Side-chain changes in a minibinder against a HAD superfamily hydrolase

The target is a HAD superfamily hydrolase from Eubacteriales, possibly one domain of it: MILIFDLFETLVEDLSLDFNRGLKPLWEEHYKDKCSFDEIKAYGEELFAHMQALHKQGFEFPFVKDELPMYAKKYGGDVVSMSIEDEALFLSRCNTVRVYDGLADMLDDFSNKQIPMYVLSNSGFRAGALQIMLNCHGIGKYFDKVWSSADFGRVKPCTDYFESAVGEILNKYPESTRDEILFVGDTYETDITGAHNAGLKAAWINRQNASDIYGFATYQVRDVTGIVNICFAT

The starting binder has 73 residues: GPKKRSEAQDRVRRALEGESDEVFEAIVVFVDILNNSEDPDSDENLLLEEILDSLLVEHLKLMEQFDAIDKAA

Modelled complex:
Amino acid sequence: MILIFDLFETLVEDLSLDFNRGLKPLWEEHYKDKCSFDEIKAYGEELFAHMQALHKQGFEFPFVKDELPMYAKKYGGDVVSMSIEDEALFLSRCNTVRVYDGLADMLDDFSNKQIPMYVLSNSGFRAGALQIMLNCHGIGKYFDKVWSSADFGRVKPCTDYFESAVGEILNKYPESTRDEILFVGDTYETDITGAHNAGLKAAWINRQNASDIYGFATYQVRDVTGIVNICFAT
Amino acid sequence: GPKKRSEAQDRVRRALEGESDEVFEAIVVFVDILNNSEDPDSDENLLLEEILDSLLVEHLKLMEQFDAIDKAA
Repeated sequence: MILIFDLFETLVEDLSLDFNRGLKPLWEEHYKDKCSFDEIKAYGEELFAHMQALHKQGFEFPFVKDELPMYAKKYGGDVVSMSIEDEALFLSRCNTVRVYDGLADMLDDFSNKQIPMYVLSNSGFRAGALQIMLNCHGIGKYFDKVWSSADFGRVKPCTDYFESAVGEILNKYPESTRDEILFVGDTYETDITGAHNAGLKAAWINRQNASDIYGFATYQVRDVTGIVNICFAT
Repeated sequence: GPKKRSEAQDRVRRALEGESDEVFEAIVVFVDILNNSEDPDSDENLLLEEILDSLLVEHLKLMEQFDAIDKAA
């Protein structure tokens, strides 16, 4: 058994999500002499709409690589440079998250049983920043690798993104097969559809008891800790 | 993986984990207060934002100390 997890709303709950909480310190340091905060906030909303349009075409809009240059193009000055640590701080300003109850204990038990675990996330933030966030919440040590669509350029449910992760996993575990890989996620249209189309088993965290319209979920659970029964049913 | 840390290193790591948890609980409180504010531009709210930013920086710094302890083992 090999596990691939979605990140947001699967491993961590979003207690607060506000991009402007990150944008304000960025504006104060780099743009306060070039535009008002209301102006850059409105432009950030335009860039968010641009990101949504790209996602519909299967492409990411990476924050550091693509969004930061747009602010310099609009308002002037040098493109803001961010280390992984700078980006992680920005992310922590935007996203206040909490690990789901019982999840850390479950991951520790799986790690003690030598179950390989991975993260495959749709995010505008680089995998290094996501890794730091997971580390700060005490669960980053459990994952062999964290992937982000910010580094890859394509988003779930695009098959290329899943195939890249599966290819790395099976290269590391050459005696394993695709049917030994379980994808765990909360979002049907990205996680479950993408996993199905990549030939993976899928555990859907179906909190709202919604319909499995296409029958793509191999398993359904009410919360992420429910996968314990799947992993120990052998 | 195998844990090779000394008993002293384990005690230090547990203390830092406790400190990190306390910092995070403070972050949650400040975020909740700020999210429910009626006047986000008040002097009080601006001060709370500065304190929150300091807590976020401290939370990240505690992670670096975990890495240092793990690397020393």

The site on the target combines strand residues, including Leu15, Thr96 and Arg98, with helical residues, including Arg21, Leu89, Arg93 and Cys136. The binder's first helix lies mainly against the strands and its second against the helices. All structures and binding effects here are computed, not measured, and may be mistaken. Each candidate alters the parent, meaning the best binder so far.

1. Problem: In the second helix, Leu56 rests on target Ser92 and Arg93, and Leu60 on target Leu89 and Cys136. What follows from changing leucine 56 to phenylalanine and leucine 60 to glutamine? Solution: Predicted affinity falls, and the parent stays. The candidate cannot be placed reliably. Added bulk at 56 or added polarity at 60 could be responsible.

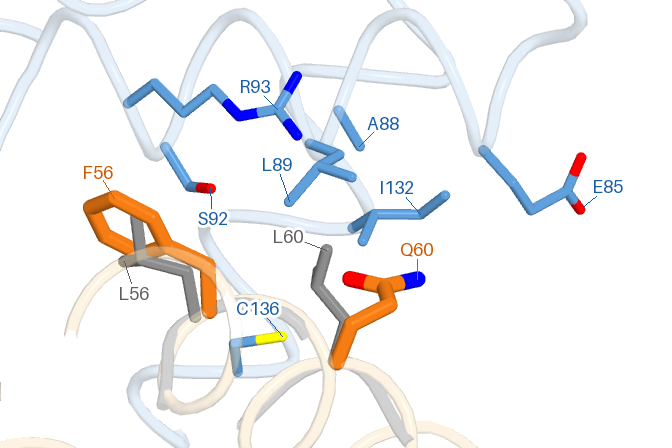
Leucine 56 to phenylalanine and leucine 60 to glutamine, overlaid on the parent's pose, with old side chains gray, new ones orange, and target residues, including Leu89, Ser92, Arg93 and Cys136, blue. In every panel, a dashed line is a polar contact in that particular model; some don't hold up in repeat predictions, and the text doesn't count them.

2. Problem: What about changing only leucine 56 to threonine, against target Ser92 and Arg93? Solution: This is predicted to impair binding and is dropped. No dependable model of the complex emerges to explain why.

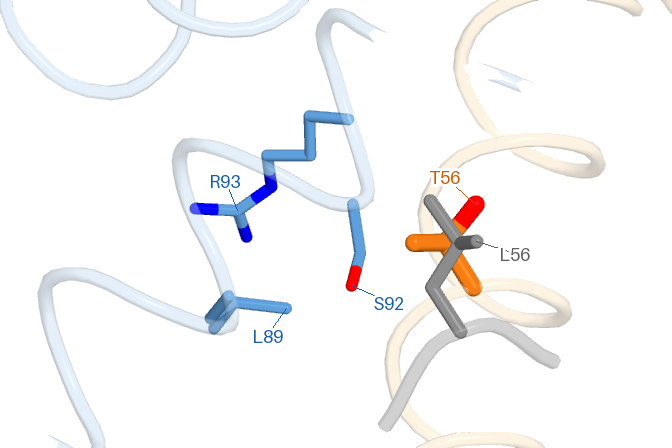
Leucine 56 to threonine, with target Leu89, Ser92 and Arg93.

3. Problem: Lys4 sits in a binder loop without lasting target contact. Does changing lysine 4 to arginine matter? Solution: Predicted binding is greatly reduced, so lysine stays. The binder's placement becomes uncertain, and the contacts offer no explanation.

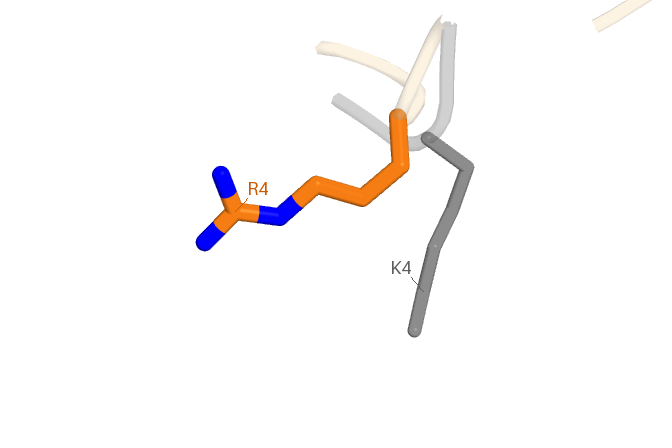
Lysine 4 to arginine on the parent's pose, with no target residue close enough to draw.

4. Problem: Glu64, in the second helix, has no regular partner on the target. How does glutamate 64 to tyrosine fare? Solution: Predicted affinity rises, and this candidate becomes the parent. Tyr64 grazes target Glu85 and Ile132. Removing a negative charge near that glutamate may help, as may the ring's light contact.

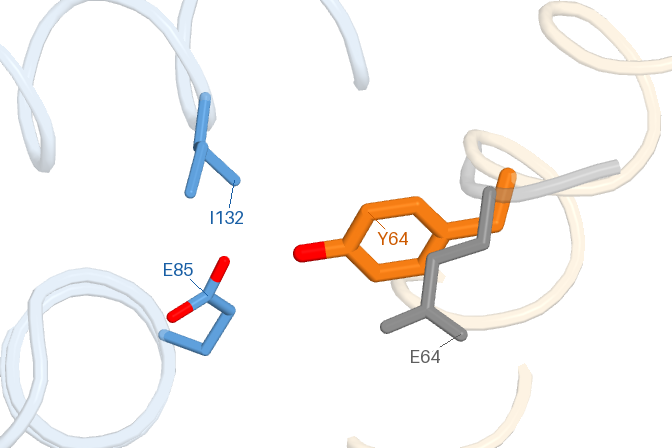
Glutamate 64 to tyrosine, with target Glu85 and Ile132.

5. Problem: With Tyr64 in the binder, Leu56 still lies against target Ser92 and Arg93. What does leucine 56 to threonine do here? Solution: Predicted binding is essentially unchanged, and the parent stays. Thr56 keeps both partners, while binder Leu52 meets target Arg21 and binder Tyr64 settles against target Glu85. These contacts may offset the smaller side chain.

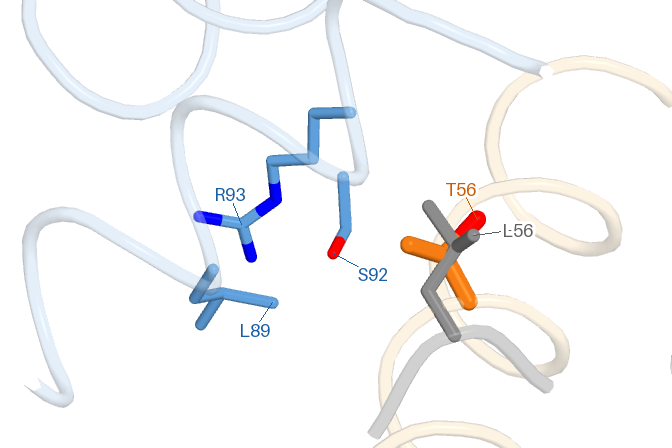
Leucine 56 to threonine, beside target Leu89, Ser92 and Arg93.

6. Problem: Neither Asp43 nor Phe66, both in the second helix, touches the target consistently. What comes of aspartate 43 to glutamate together with phenylalanine 66 to arginine? Solution: The predicted effect is positive, and both changes carry forward. Glu43 finds no steady partner, Arg66 brushes target Asn135 and Cys136, and binder Tyr64 rests on target Glu85. Arginine may suit this edge of the interface better than a hydrophobic ring, but neither change is tested alone.

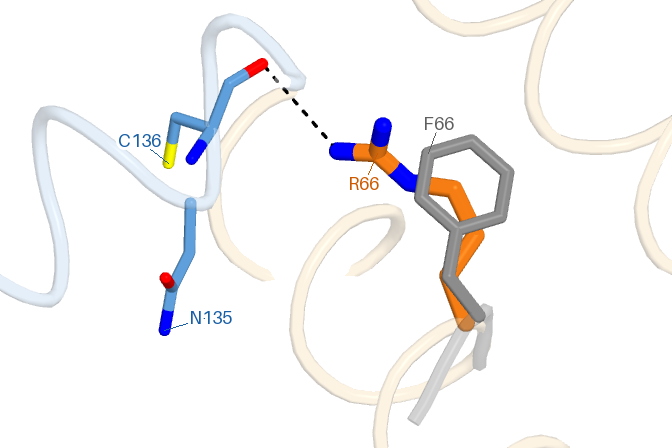
Phenylalanine 66 to arginine, with target Asn135 and Cys136.

7. Problem: In this parent, Glu25 of the first helix forms a salt bridge with target Arg98. What is the effect of glutamate 25 to proline? Solution: Predicted affinity falls sharply, and glutamate stays. Pro25 makes no lasting target contact. Losing the charge pair is a likely cause, and proline may also disturb the helix.

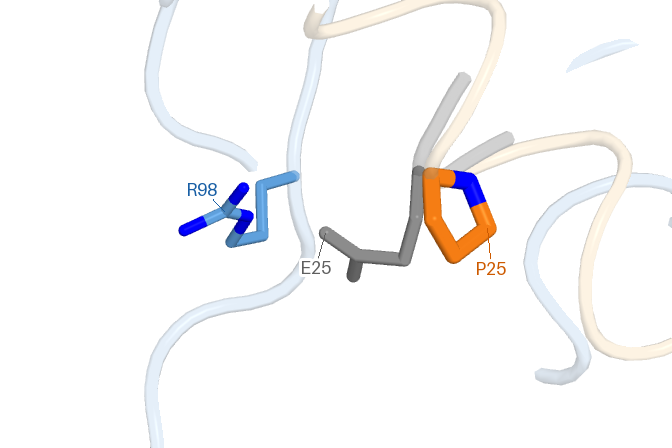
Glutamate 25 to proline, with target Arg98.

8. Problem: Asp53, in the second helix, forms a salt bridge with target Arg93. How does aspartate 53 to glutamate compare? Solution: The predicted effect is strongly negative, and the change is dropped. No reliable bound arrangement is found. Since the charge is preserved, the bridge may depend on aspartate's shorter reach.

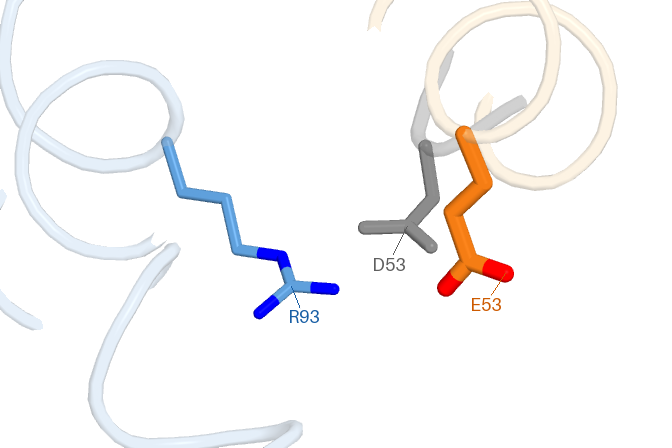
Aspartate 53 to glutamate on the parent's pose, with target Arg93.

9. Problem: Binder Glu25 pairs with target Arg98. What happens on changing glutamate 25 to methionine? Solution: Predicted binding is much reduced, and the parent stays. The new contacts are uncertain. Methionine suits helices well, so the missing negative charge is the simplest explanation covering both it and proline.

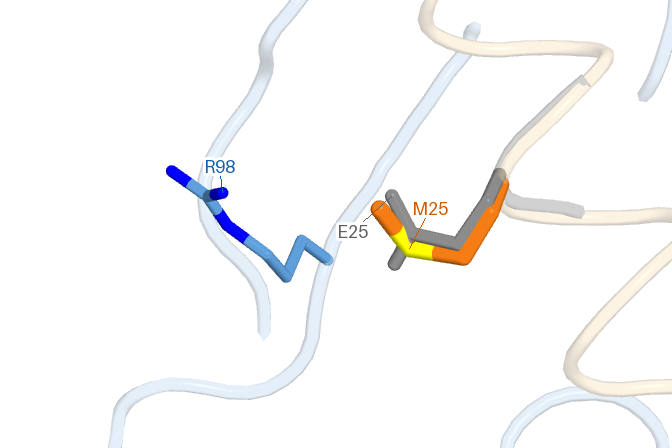
Glutamate 25 to methionine, with target Arg98.

10. Problem: Binder Asp53 pairs with target Arg93. What does aspartate 53 to tyrosine do? Solution: It is predicted to impair binding severely and is not kept. The model cannot settle on a placement, but a neutral ring would presumably forfeit the salt bridge.

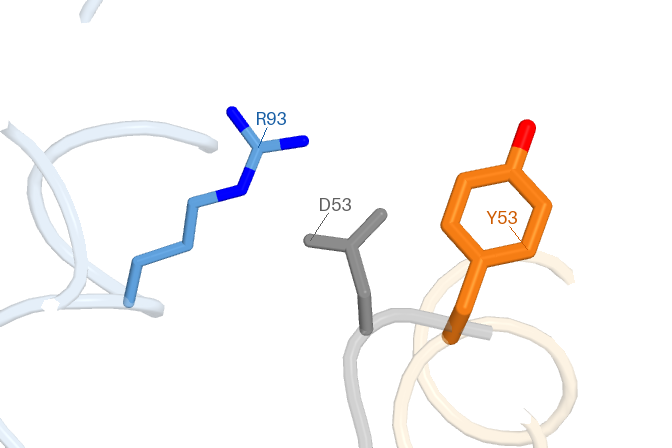
Aspartate 53 to tyrosine on the parent's pose, with target Arg93.

11. Problem: The parent now carries Glu43, Tyr64 and Arg66, with Leu56 against target Ser92 and Arg93. How does leucine 56 to threonine fare in this setting? Solution: Predicted binding is improved, giving a new parent. Thr56 holds the same partners, and binder Leu52 gains contact with target Arg21. A small polar side chain may suit these polar neighbors, but only in some backgrounds: the same change is predicted to be unfavorable in candidate 2 and neutral in candidate 5.

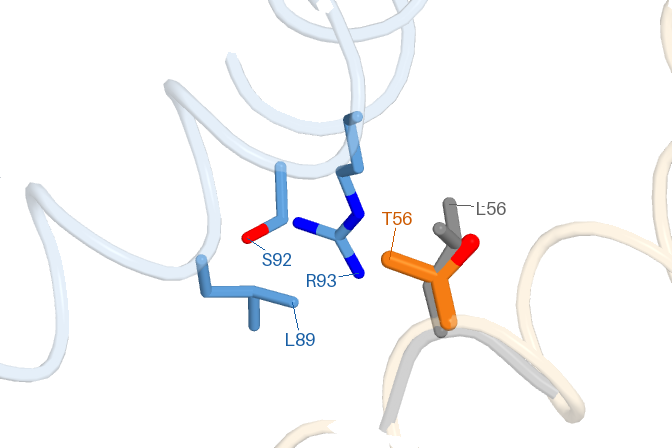
Leucine 56 to threonine, near target Leu89, Ser92 and Arg93.

12. Problem: Phe24, in the first helix, lies against target Thr96 and His137. What follows from phenylalanine 24 to leucine? Solution: Predicted affinity falls steeply, so phenylalanine stays. The complex cannot be modelled with confidence. Leucine is also hydrophobic, which suggests that the ring's size and flat shape matter.

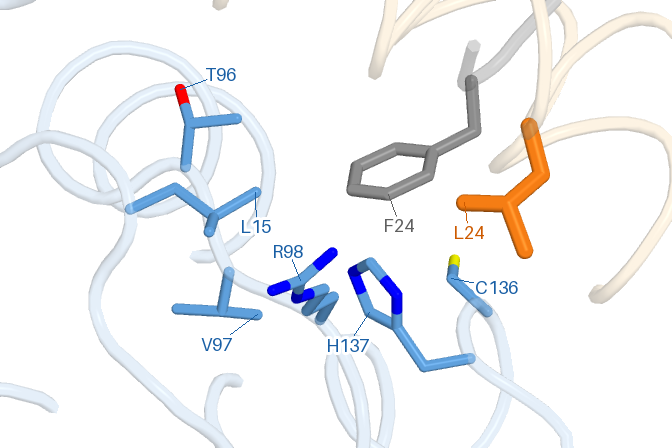
Phenylalanine 24 to leucine, with target residues including Thr96, Arg98 and His137.

13. Problem: With Thr56 in the binder, Asp53 still bridges to target Arg93. What does aspartate 53 to tyrosine do now? Solution: The predicted effect is again strongly negative, and the parent stays. Tyr53 lies against target Pro25, the salt bridge is gone, and binder Leu52 loses target Arg21. The ring's packing apparently cannot replace these interactions.

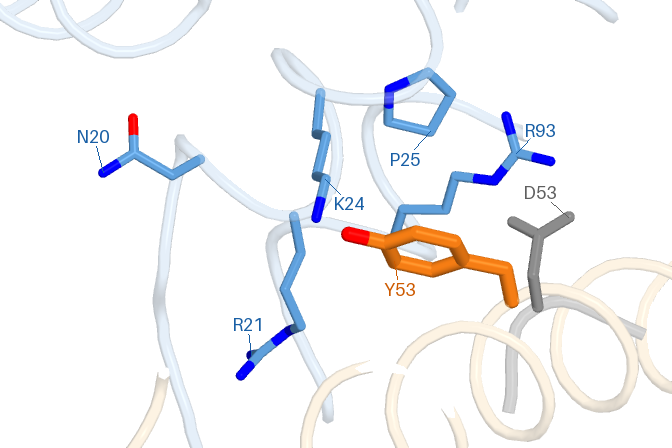
Aspartate 53 to tyrosine, with target residues including Arg21, Pro25 and Arg93.

14. Problem: Phe30, in the first helix, makes no sustained target contact. What comes of phenylalanine 30 to isoleucine? Solution: The change is predicted to improve binding and is kept. Ile30 also lacks a target partner, but other contacts shift. Binder Val31 gains target Leu15, and binder Asn35 hydrogen-bonds to that leucine's backbone instead of target Ser16 and Arg21. Binder Phe24 loses target Thr96, and binder Glu49 comes near target Asp18. The benefit may be indirect, through how the helices sit.

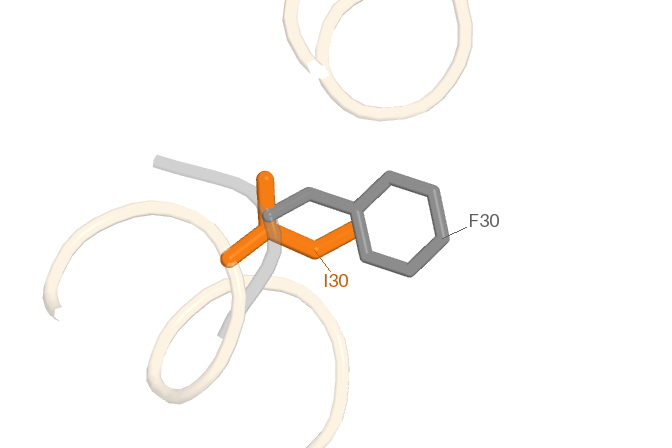
Phenylalanine 30 to isoleucine, with no target residue close enough to draw.

15. Problem: Glu49, in the second helix, forms a salt bridge with target Arg21 and lies near the like-charged target Asp18. How does glutamate 49 to threonine compare? Solution: Predicted binding stays about level, and the parent is retained. Thr49 has no steady contact, binder Val31 gains target Ser16, and binder Met63 loses target Ile132. Removing an attraction and a repulsion together may roughly cancel out.

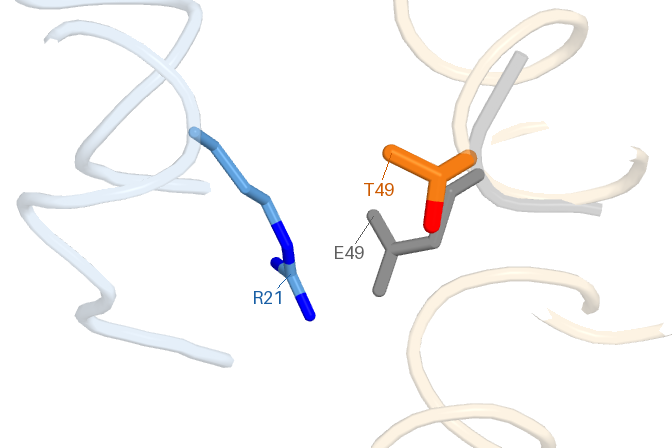
Glutamate 49 to threonine, with target Arg21.

16. Problem: Met63, in the second helix, sits against target Ile132, Asn135 and Cys136. What is the effect of methionine 63 to tyrosine? Solution: Predicted affinity rises, and the change is kept. Tyr63 preserves that packing and adds a hydrogen bond to target Asn135. A ring bearing a hydroxyl probably suits this partly hydrophobic, partly polar patch.

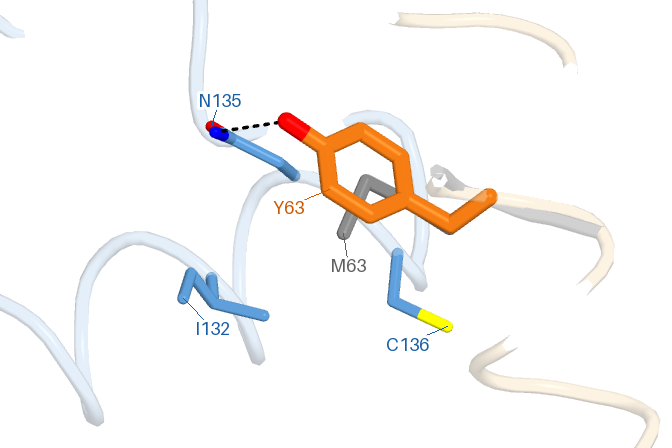
Methionine 63 to tyrosine, with target Ile132, Asn135 and Cys136.

Candidate 16 is the best overall, with a confidently modelled interface and predicted binding greatly improved over the start. It carries Ile30, Glu43, Thr56, Tyr63, Tyr64 and Arg66: GPKKRSEAQDRVRRALEGESDEVFEAIVVIVDILNNSEDPDSEENLLLEEILDSLTVEHLKLYYQRDAIDKAA

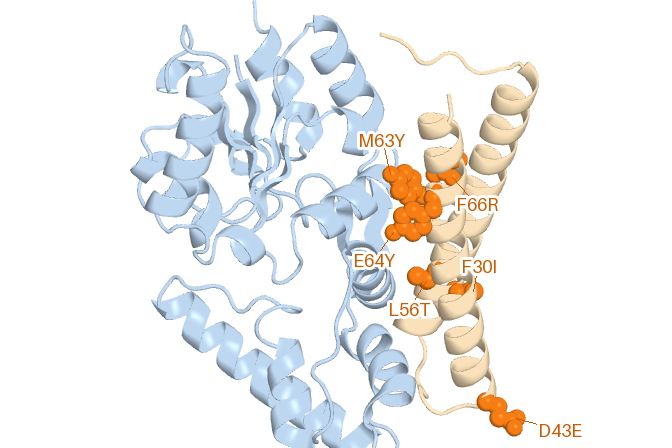
The whole final complex, with the target pale blue, the binder pale orange, and side chains that differ from the start as orange spheres.

On the binder's first helix, the predictions favor an aromatic ring at 24, against target Arg98 and His137. They also favor glutamate at 25, although its bridge to target Arg98 is not among the final contacts. Binder Val28, Val31 and Asn35 gather around target Leu15, but no alternatives are tested. Isoleucine is preferred to phenylalanine at 30.

On the second helix, the predictions favor a short acid at 53 for target Arg93, and tyrosines at 63 and 64 over target Glu85, Ile132, Asn135 and Cys136. Binder Leu52, His59 and Leu60 supply further packing, and position 49 accepts glutamate or threonine. Binder Glu43 and Arg66 are supported only as a pair, and Thr56 is favored only once they and Tyr64 are present. The changes to avoid, by these predictions, are leucine at 24, proline or methionine at 25, glutamate or tyrosine at 53, phenylalanine at 56 combined with glutamine at 60, and, for no evident reason, arginine at 4.